# A nanobody against the helical face of a TetR-type protein

This site on an HTH TetR-type domain-containing protein from unclassified Spirochaetota posed a problem of mixed chemistry. Its helices displayed a tryptophan and several aliphatic side chains among glutamates, so a binder had to cover a greasy surface while accommodating charges that prefer water. The structures and outcomes here were all computed, not measured, so every effect on binding is a prediction.

Target sequence: MAVIPKEEKVKKKKKIIIEALKRLLDKDVYSRITVQQIADEAGFSKGGVLHYFPTKEDIYLELIEEIFTEFVEAHSSILEWELGTEEMAPISALVGAENFIIEKRNIKMLINIILYAFEEEKIMKIISKYIRLHRNHYDNIISELAKSGRTRRNSDLPSRYLSRITQTIVLFIGLLESIDPIDTGEMDYLKIVKFVTSLLRG

Starting nanobody: QVQLVESGGGLVQPRGSLRLSCAASGFTHPIYAMSWYRQAPGKEREMVSTIVVVDGLTNYSDSVKGRFTISRDNAKNTVYLHMNSLKPEDTAVYYCNAGSKGLRPWGQGTQVTVSS

A model of the two together, with the target as the first chain:
Amino acid sequence: MAVIPKEEKVKKKKKIIIEALKRLLDKDVYSRITVQQIADEAGFSKGGVLHYFPTKEDIYLELIEEIFTEFVEAHSSILEWELGTEEMAPISALVGAENFIIEKRNIKMLINIILYAFEEEKIMKIISKYIRLHRNHYDNIISELAKSGRTRRNSDLPSRYLSRITQTIVLFIGLLESIDPIDTGEMDYLKIVKFVTSLLRG
Amino acid sequence: QVQLVESGGGLVQPRGSLRLSCAASGFTHPIYAMSWYRQAPGKEREMVSTIVVVDGLTNYSDSVKGRFTISRDNAKNTVYLHMNSLKPEDTAVYYCNAGSKGLRPWGQGTQVTVSS
Repeated sequence: MAVIPKEEKVKKKKKIIIEALKRLLDKDVYSRITVQQIADEAGFSKGGVLHYFPTKEDIYLELIEEIFTEFVEAHSSILEWELGTEEMAPISALVGAENFIIEKRNIKMLINIILYAFEEEKIMKIISKYIRLHRNHYDNIISELAKSGRTRRNSDLPSRYLSRITQTIVLFIGLLESIDPIDTGEMDYLKIVKFVTSLLRG
Repeated sequence: QVQLVESGGGLVQPRGSLRLSCAASGFTHPIYAMSWYRQAPGKEREMVSTIVVVDGLTNYSDSVKGRFTISRDNAKNTVYLHMNSLKPEDTAVYYCNAGSKGLRPWGQGTQVTVSS
């Protein structure tokens, strides 16, 4: 039998609890989920959950940090691929689409986090940071494309608004599609990615 | 399980042509880009050509521009490298690479030898 260091055992137990909350958020809003429900879903007693997380908020904070860290890392990992700025635009748009159009669970999670942020300033500050990092990613792509001699065809808007528009499409088009589908089948996210790419290129 | 299988390498005379293929299978997420790299003995692996899957954008290293063409068969999830006007300095092991969410596997490589 392998001896697992205490820190690894704690991380494993915390992960189980965080994933339990994540599963419950598929079906309900954060404000209605209790520590007892999280404990039941994770296979812990309530006291067992509270041993690792003194409050329900502590569990959600760690889940929120995990989600946005993964989002940022998905974009940053592509930088190691030795791709040029022209290649980065469509791939970055596709990464965003995968996170928030293909992975429909992430849409509901984002909405839950936003709802909580309006009630908790601490959460709003965390979300604002990650939304800003996400916008800055598109700002950088637009800036690098401008350096390569590419210019915007729709020059009425400052580049920071193009980044915001891109961000808005990527984060929320799946939400609207889930509420009011344009097509009877799956949304053609590749066509959406192509359109977003054209916005980034100008 | 994710797999990339290269084929089409071989021995060819200078100014000759060769077509490499790379078949991708087992990916559970969209492939973002497929690339060819090469490594000559004693040198670092270098990018040769990339195709961005979503919009078909292609890129080439300066050393192969105008001589090599990358293309993709969407139905078979296969990328090709047409190599024309081959030179002895193109001699290398050619590797296929594909990037997707959380992974960027490499093929085992196919040898291209251009002899005088």

Residues are numbered sequentially along each chain, without an antibody numbering scheme. Each variant was made from the incumbent, the best nanobody design up to that point.

## The three loops against the helices

The first variant was His29Arg + Tyr32His, in CDR1. Both original residues hydrogen-bonded to target Glu98, and Tyr32 also lay against a hydrophobic patch formed by target Trp81, Ile91, Leu94 and Val95. The predicted annotation for the pair was strongly affinity-reducing. No reliable binding arrangement emerged. A smaller, more polar ring may have covered the patch poorly, but the two changes were not separated.

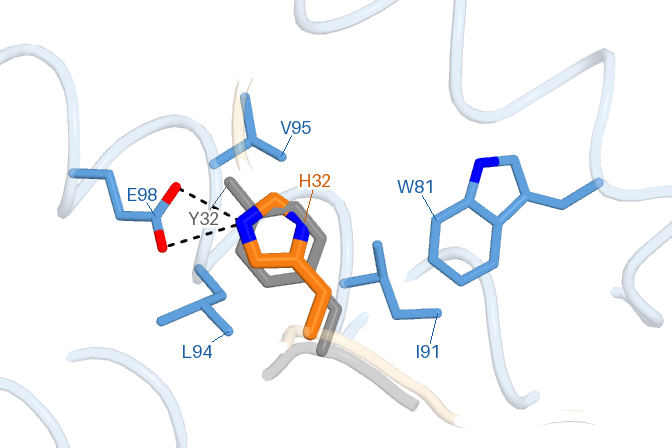
Tyr32His is shown with the old side chain in gray, the new one in orange, and target Trp81, Ile91, Leu94, Val95 and Glu98 in blue. These views use one predicted model apiece and draw its polar contacts as dashes; some don't hold up in repeat predictions, and the text doesn't count them.

Pro30Ala + Leu57Ala altered two loops. Pro30 in CDR1 grazed target Leu94, Glu98, Ile102 and Tyr189, while Leu57 in CDR2 rested on target Glu86 and Glu87. The double change hurt predicted binding. The nanobody's placement became uncertain, perhaps through lost nonpolar surface or the loss of proline's rigidity.

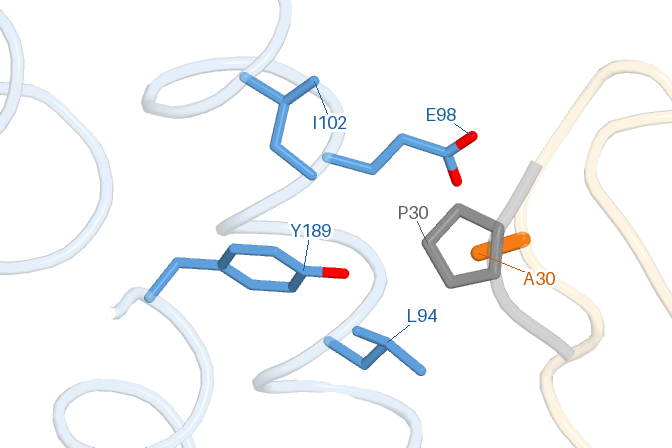
Pro30Ala is shown near target Leu94, Glu98, Ile102 and Tyr189.

Gly99Pro + Ser100Ala replaced two CDR3 residues that only brushed target Trp81. With the binder carrying both, its affinity was expected to hold roughly steady. Pro99 settled against the tryptophan, while Ala100 stayed at its margin. The added contact brought no evident benefit, and the starting design remained the incumbent.

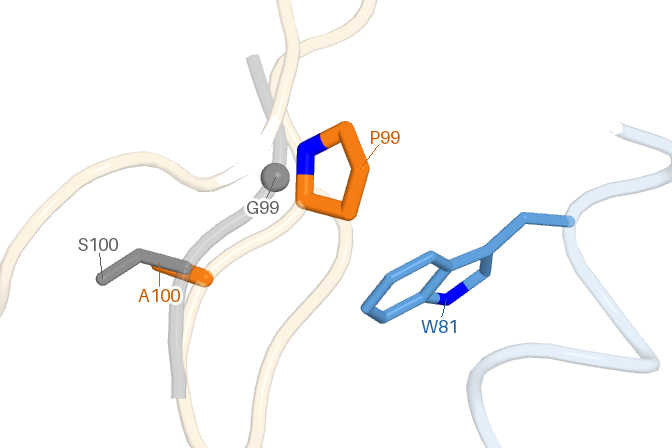
Gly99Pro + Ser100Ala is shown beside target Trp81.

Val54Thr changed a CDR2 residue that sat against target Pro90, Leu190 and Val193. The computed outcome was a loss of binding. The complex could not be modelled with confidence. Threonine resembles valine in shape but replaces a methyl with a hydroxyl, which probably suited these nonpolar neighbours less well.

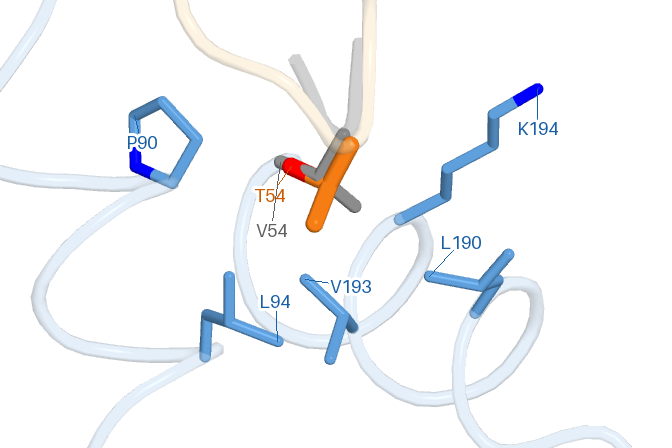
Val54Thr is shown among target Pro90, Leu94, Leu190, Val193 and Lys194.

His29Asp replaced the CDR1 histidine that touched and hydrogen-bonded to target Glu98. This binder was predicted to bind far less avidly than the incumbent. It found no dependable orientation, and repulsion between the new carboxylate and the target glutamate was a plausible cause.

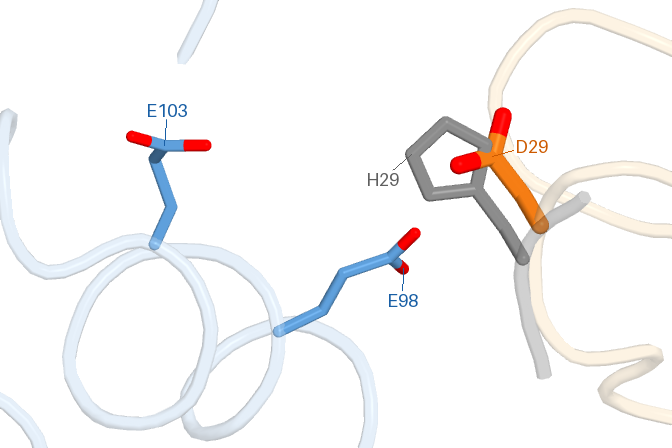
His29Asp is shown near target Glu98 and Glu103.

His29Arg + Pro30Ile replaced that same partner of target Glu98, along with the proline that skimmed target Leu94, Glu98, Ile102 and Tyr189. So changed, the binder was predicted to bind more readily, and it became the incumbent. Ile30 pressed against target Leu94, Ile102 and Tyr189, whereas Arg29 made only glancing contact with Glu98. Better hydrophobic filling was a reasonable explanation, although the gain could be assigned only to the pair.

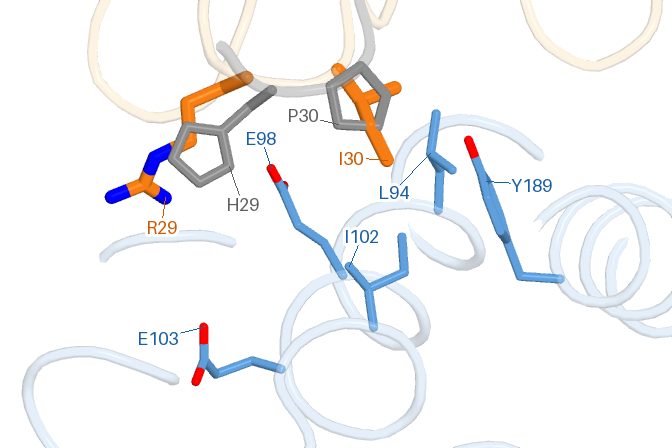
His29Arg + Pro30Ile is shown with target Leu94, Glu98, Ile102, Glu103 and Tyr189.

## Around target Glu98

Tyr32Leu replaced a ring that, in the new incumbent, contacted target Ile78, Trp81, Ile91, Leu94 and Val95 and hydrogen-bonded to Glu98. The change was annotated as affinity-reducing in the prediction. Leucine kept most of the hydrophobic contacts but lost target Ile78 and Glu98. Binder Ala33, Thr50 and Lys101 gained contacts with target Trp81, Leu83 and Ala74, respectively, without making up the difference. Tyrosine's reach and hydroxyl appeared to offer something that a purely greasy side chain could not.

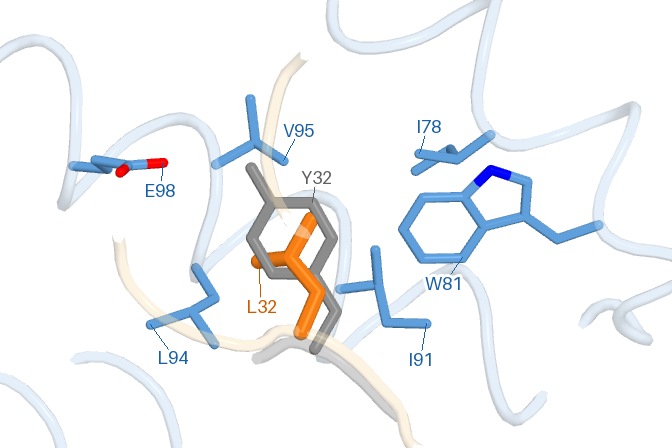
Tyr32Leu is shown against target Ile78, Trp81, Ile91, Leu94, Val95 and Glu98.

Lys101Arg exchanged one cation for another in CDR3. The lysine formed a salt bridge with target Glu70, leaned on Glu98 and hydrogen-bonded to Asn99. The change helped predicted binding and was carried forward. Arginine kept the bond to target Asn99 and moved the salt bridge to Glu98. Its broad guanidinium group may have been better able to engage these adjacent residues together.

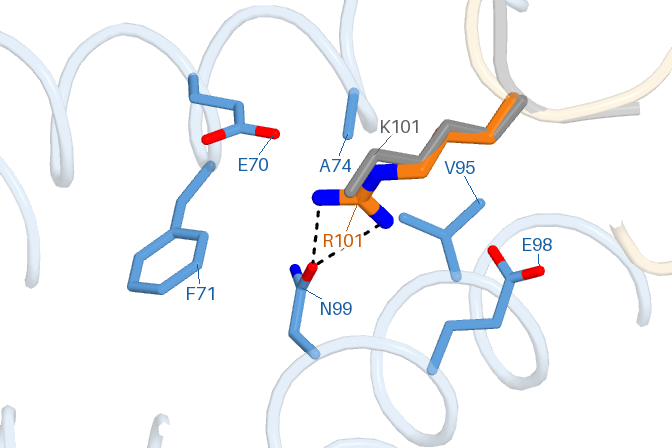
Lys101Arg is shown with target Glu70, Phe71, Ala74, Val95, Glu98 and Asn99.

Tyr32Phe + Arg101Pro altered two partners of target Glu98: the tyrosine that hydrogen-bonded to it from the hydrophobic patch, and the arginine that paired with it and with target Asn99. With both changes, affinity was expected to fall steeply. No trustworthy complex resulted. Losing both polar links could have been responsible, as could a proline-induced distortion of CDR3.

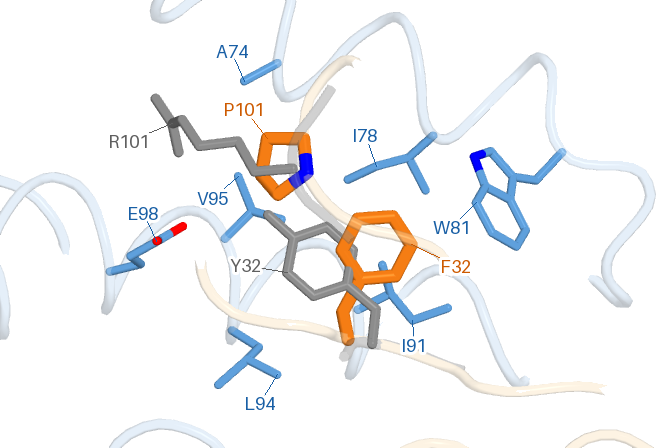
Tyr32Phe + Arg101Pro is shown with target residues including Trp81, Ile91, Leu94, Val95 and Glu98.

## Around target Pro90 and Trp81

Val54Thr was tried again in the updated incumbent, where the valine touched target Pro90 and Val193. The outcome was a predicted loss of binding. Thr54 lay against target Leu94 and Val193, and neither it nor binder Asp55 retained contact with Pro90. Binder Ile30 and Arg101 gained contacts around target Glu98, but these did not compensate. Losses in two backgrounds suggested that position 54 preferred a nonpolar side chain.

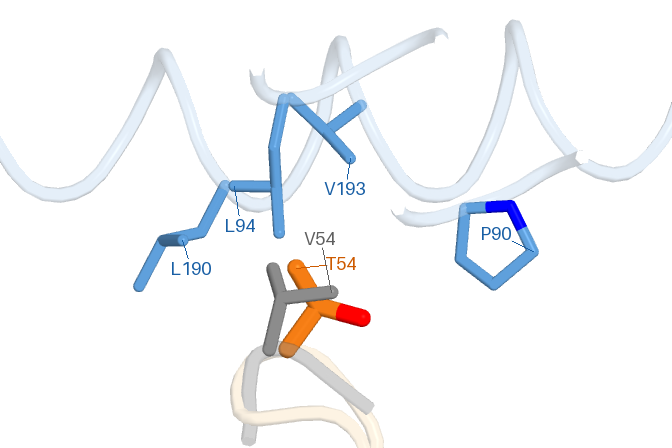
Val54Thr is shown beside target Pro90, Leu94, Leu190 and Val193.

Ser100Pro changed a CDR3 residue that scarcely reached target Trp81. The resulting binder was expected to bind much less avidly than the incumbent. Its position on the target was unresolved. The serine's faint contact did not explain so large an effect, but proline may have forced an unsuitable shape on the loop.

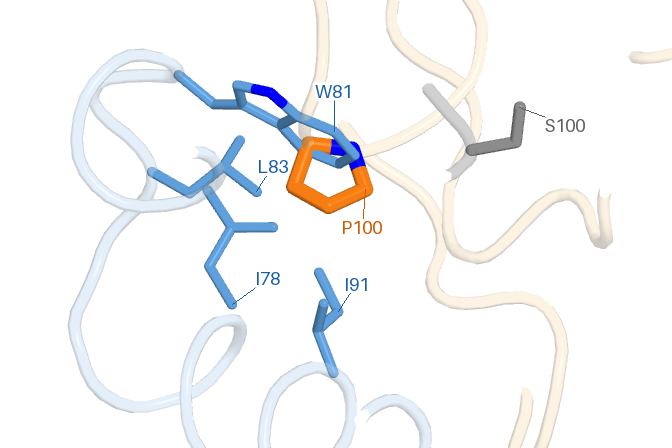
Ser100Pro is shown overlaid on the earlier design's pose, near target Ile78, Trp81, Leu83 and Ile91.

Arg104Val replaced a CDR3 arginine that lay along target Trp81 and hydrogen-bonded to its backbone. With this change, the modelled binder bound far less readily. Valine made no lasting contact with the target, although binder Ile30 gained contacts with target Glu98 and Ile102, including a backbone hydrogen bond to the glutamate. The short, branched side chain probably could not span the gap to the tryptophan.

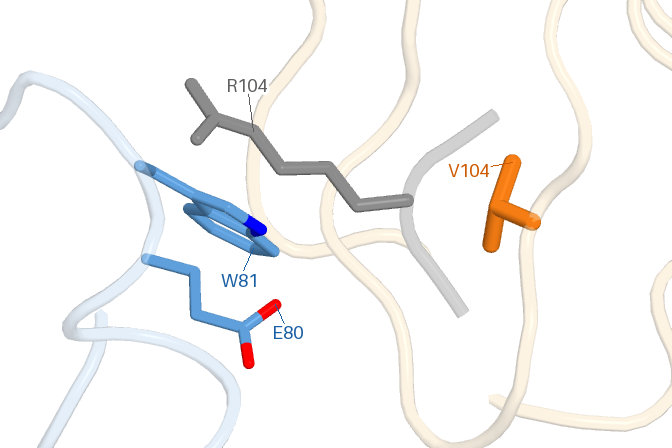
Arg104Val is shown near target Glu80 and Trp81.

Val52Phe changed a CDR2 residue nestled against target Glu87, Pro90 and Ile91. Its predicted annotation was sharply affinity-reducing. No convincing bound structure was obtained. The valine seemed to occupy a tight space, where a phenyl ring could have pushed the surfaces apart.

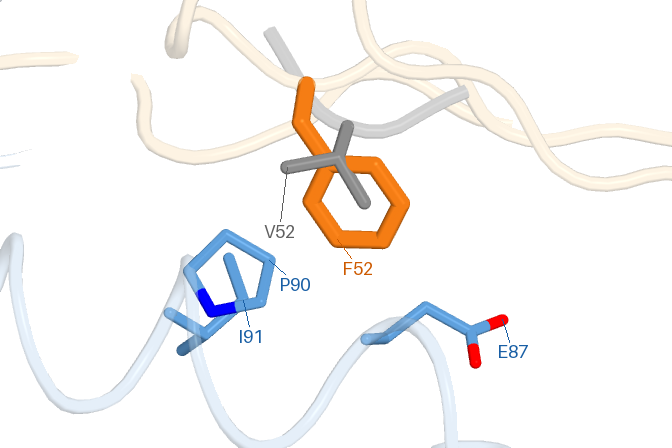
Val52Phe is shown against target Glu87, Pro90 and Ile91.

Asn59Phe + Gly99Met replaced a CDR2 asparagine that hydrogen-bonded to target Glu87 and the CDR3 glycine at the edge of target Trp81. Together the changes helped predicted binding, and the variant became the incumbent. Phe59 spread across target Glu86, Glu87 and Pro90, while Met99 reached target Trp81, Leu83 and Ile91. Added burial of nonpolar surface was the likely benefit, though neither change was tested alone.

The surrounding interface also shifted. Binder Arg29 formed a salt bridge with target Glu98, binder Thr50 took over hydrogen bonding to target Glu87, and binder Ala33 met target Ile91. Binder Ile30, Tyr32 and Val52 lost their respective contacts with target Leu94, Ile78 and Glu87.

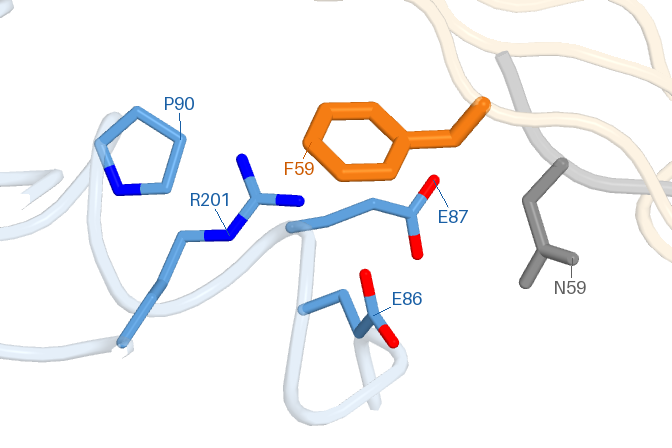
Asn59Phe is shown with target Glu86, Glu87, Pro90 and Arg201.

## The hydrophobic patch and its polar edges

Tyr32Glu replaced the ring that now covered target Ile91, Leu94 and Val95 and still hydrogen-bonded to Glu98. Were the binder to carry it, affinity was predicted to drop greatly. The model gave no assured placement. A carboxylate here probably faced both the cost of shedding water among nonpolar residues and repulsion from the target glutamate.

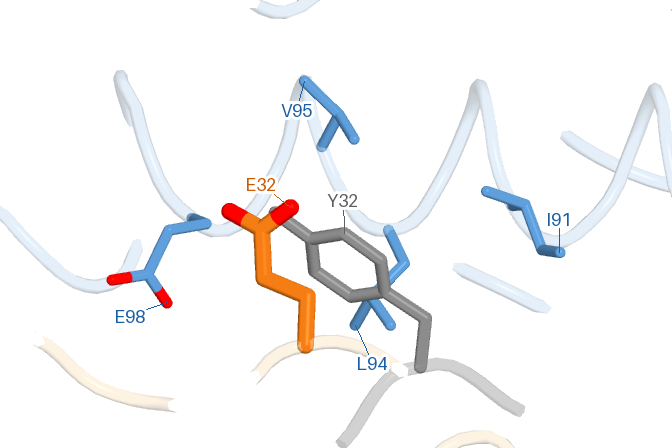
Tyr32Glu is shown against target Ile91, Leu94, Val95 and Glu98.

Arg104Ser replaced the arginine that rested on target Trp81 and bonded to its backbone. The computed outcome was a loss of binding. Serine still touched the tryptophan but lacked the hydrogen bond. Binder framework residues Tyr37 and Arg45 gained a contact and a salt bridge, respectively, with target Glu82. Meanwhile, binder Thr50 and Asp55 lost hydrogen bonds to target Glu87 and Lys194, and binder Met99 left target Ile91. Taken with Arg104Val, this suggested that arginine's reach to the target backbone mattered.

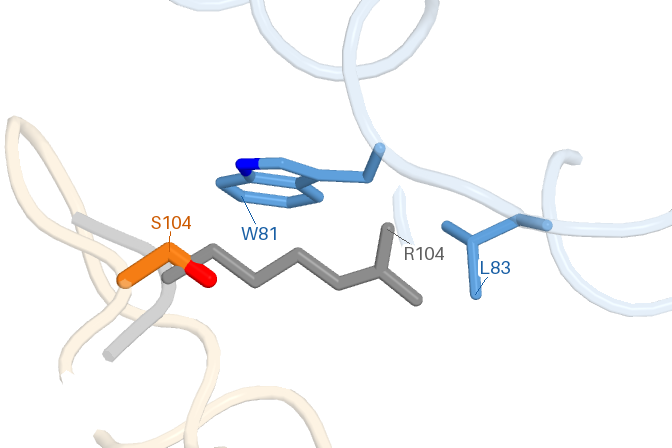
Arg104Ser is shown near target Trp81 and Leu83.

## The whole interface

The best design carried His29Arg + Pro30Ile + Asn59Phe + Gly99Met + Lys101Arg. It was predicted to bind far better than the starting nanobody, and its interface was modelled with confidence.

Final nanobody: QVQLVESGGGLVQPRGSLRLSCAASGFTRIIYAMSWYRQAPGKEREMVSTIVVVDGLTFYSDSVKGRFTISRDNAKNTVYLHMNSLKPEDTAVYYCNAMSRGLRPWGQGTQVTVSS

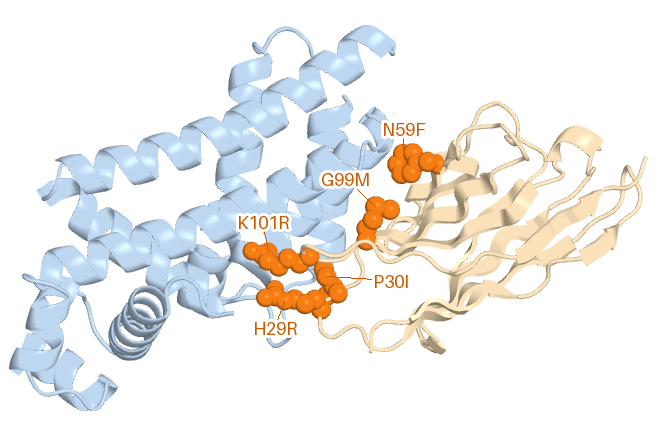
The final complex is shown with the target in pale blue, the binder in pale orange, and the side chains that differ from the start as orange spheres.

The predictions favored a binder that covered the target's nonpolar surface and supplied partners for the polar groups beside it. Binder Tyr32 did both, lying on the central patch while bonding to target Glu98. Arginines at binder positions 29 and 101 paired with that same glutamate, and another at 104 reached the backbone of target Trp81. Larger hydrophobic side chains were favored at binder positions 30, 59 and 99, each as part of a paired change, while small nonpolar valines suited 52 and 54.

On the binder, the predictions argued against acidic residues at 29 or 32, leucine in place of Tyr32, an aromatic ring at 52, a hydroxyl at 54, proline at 100 and a short side chain at 104.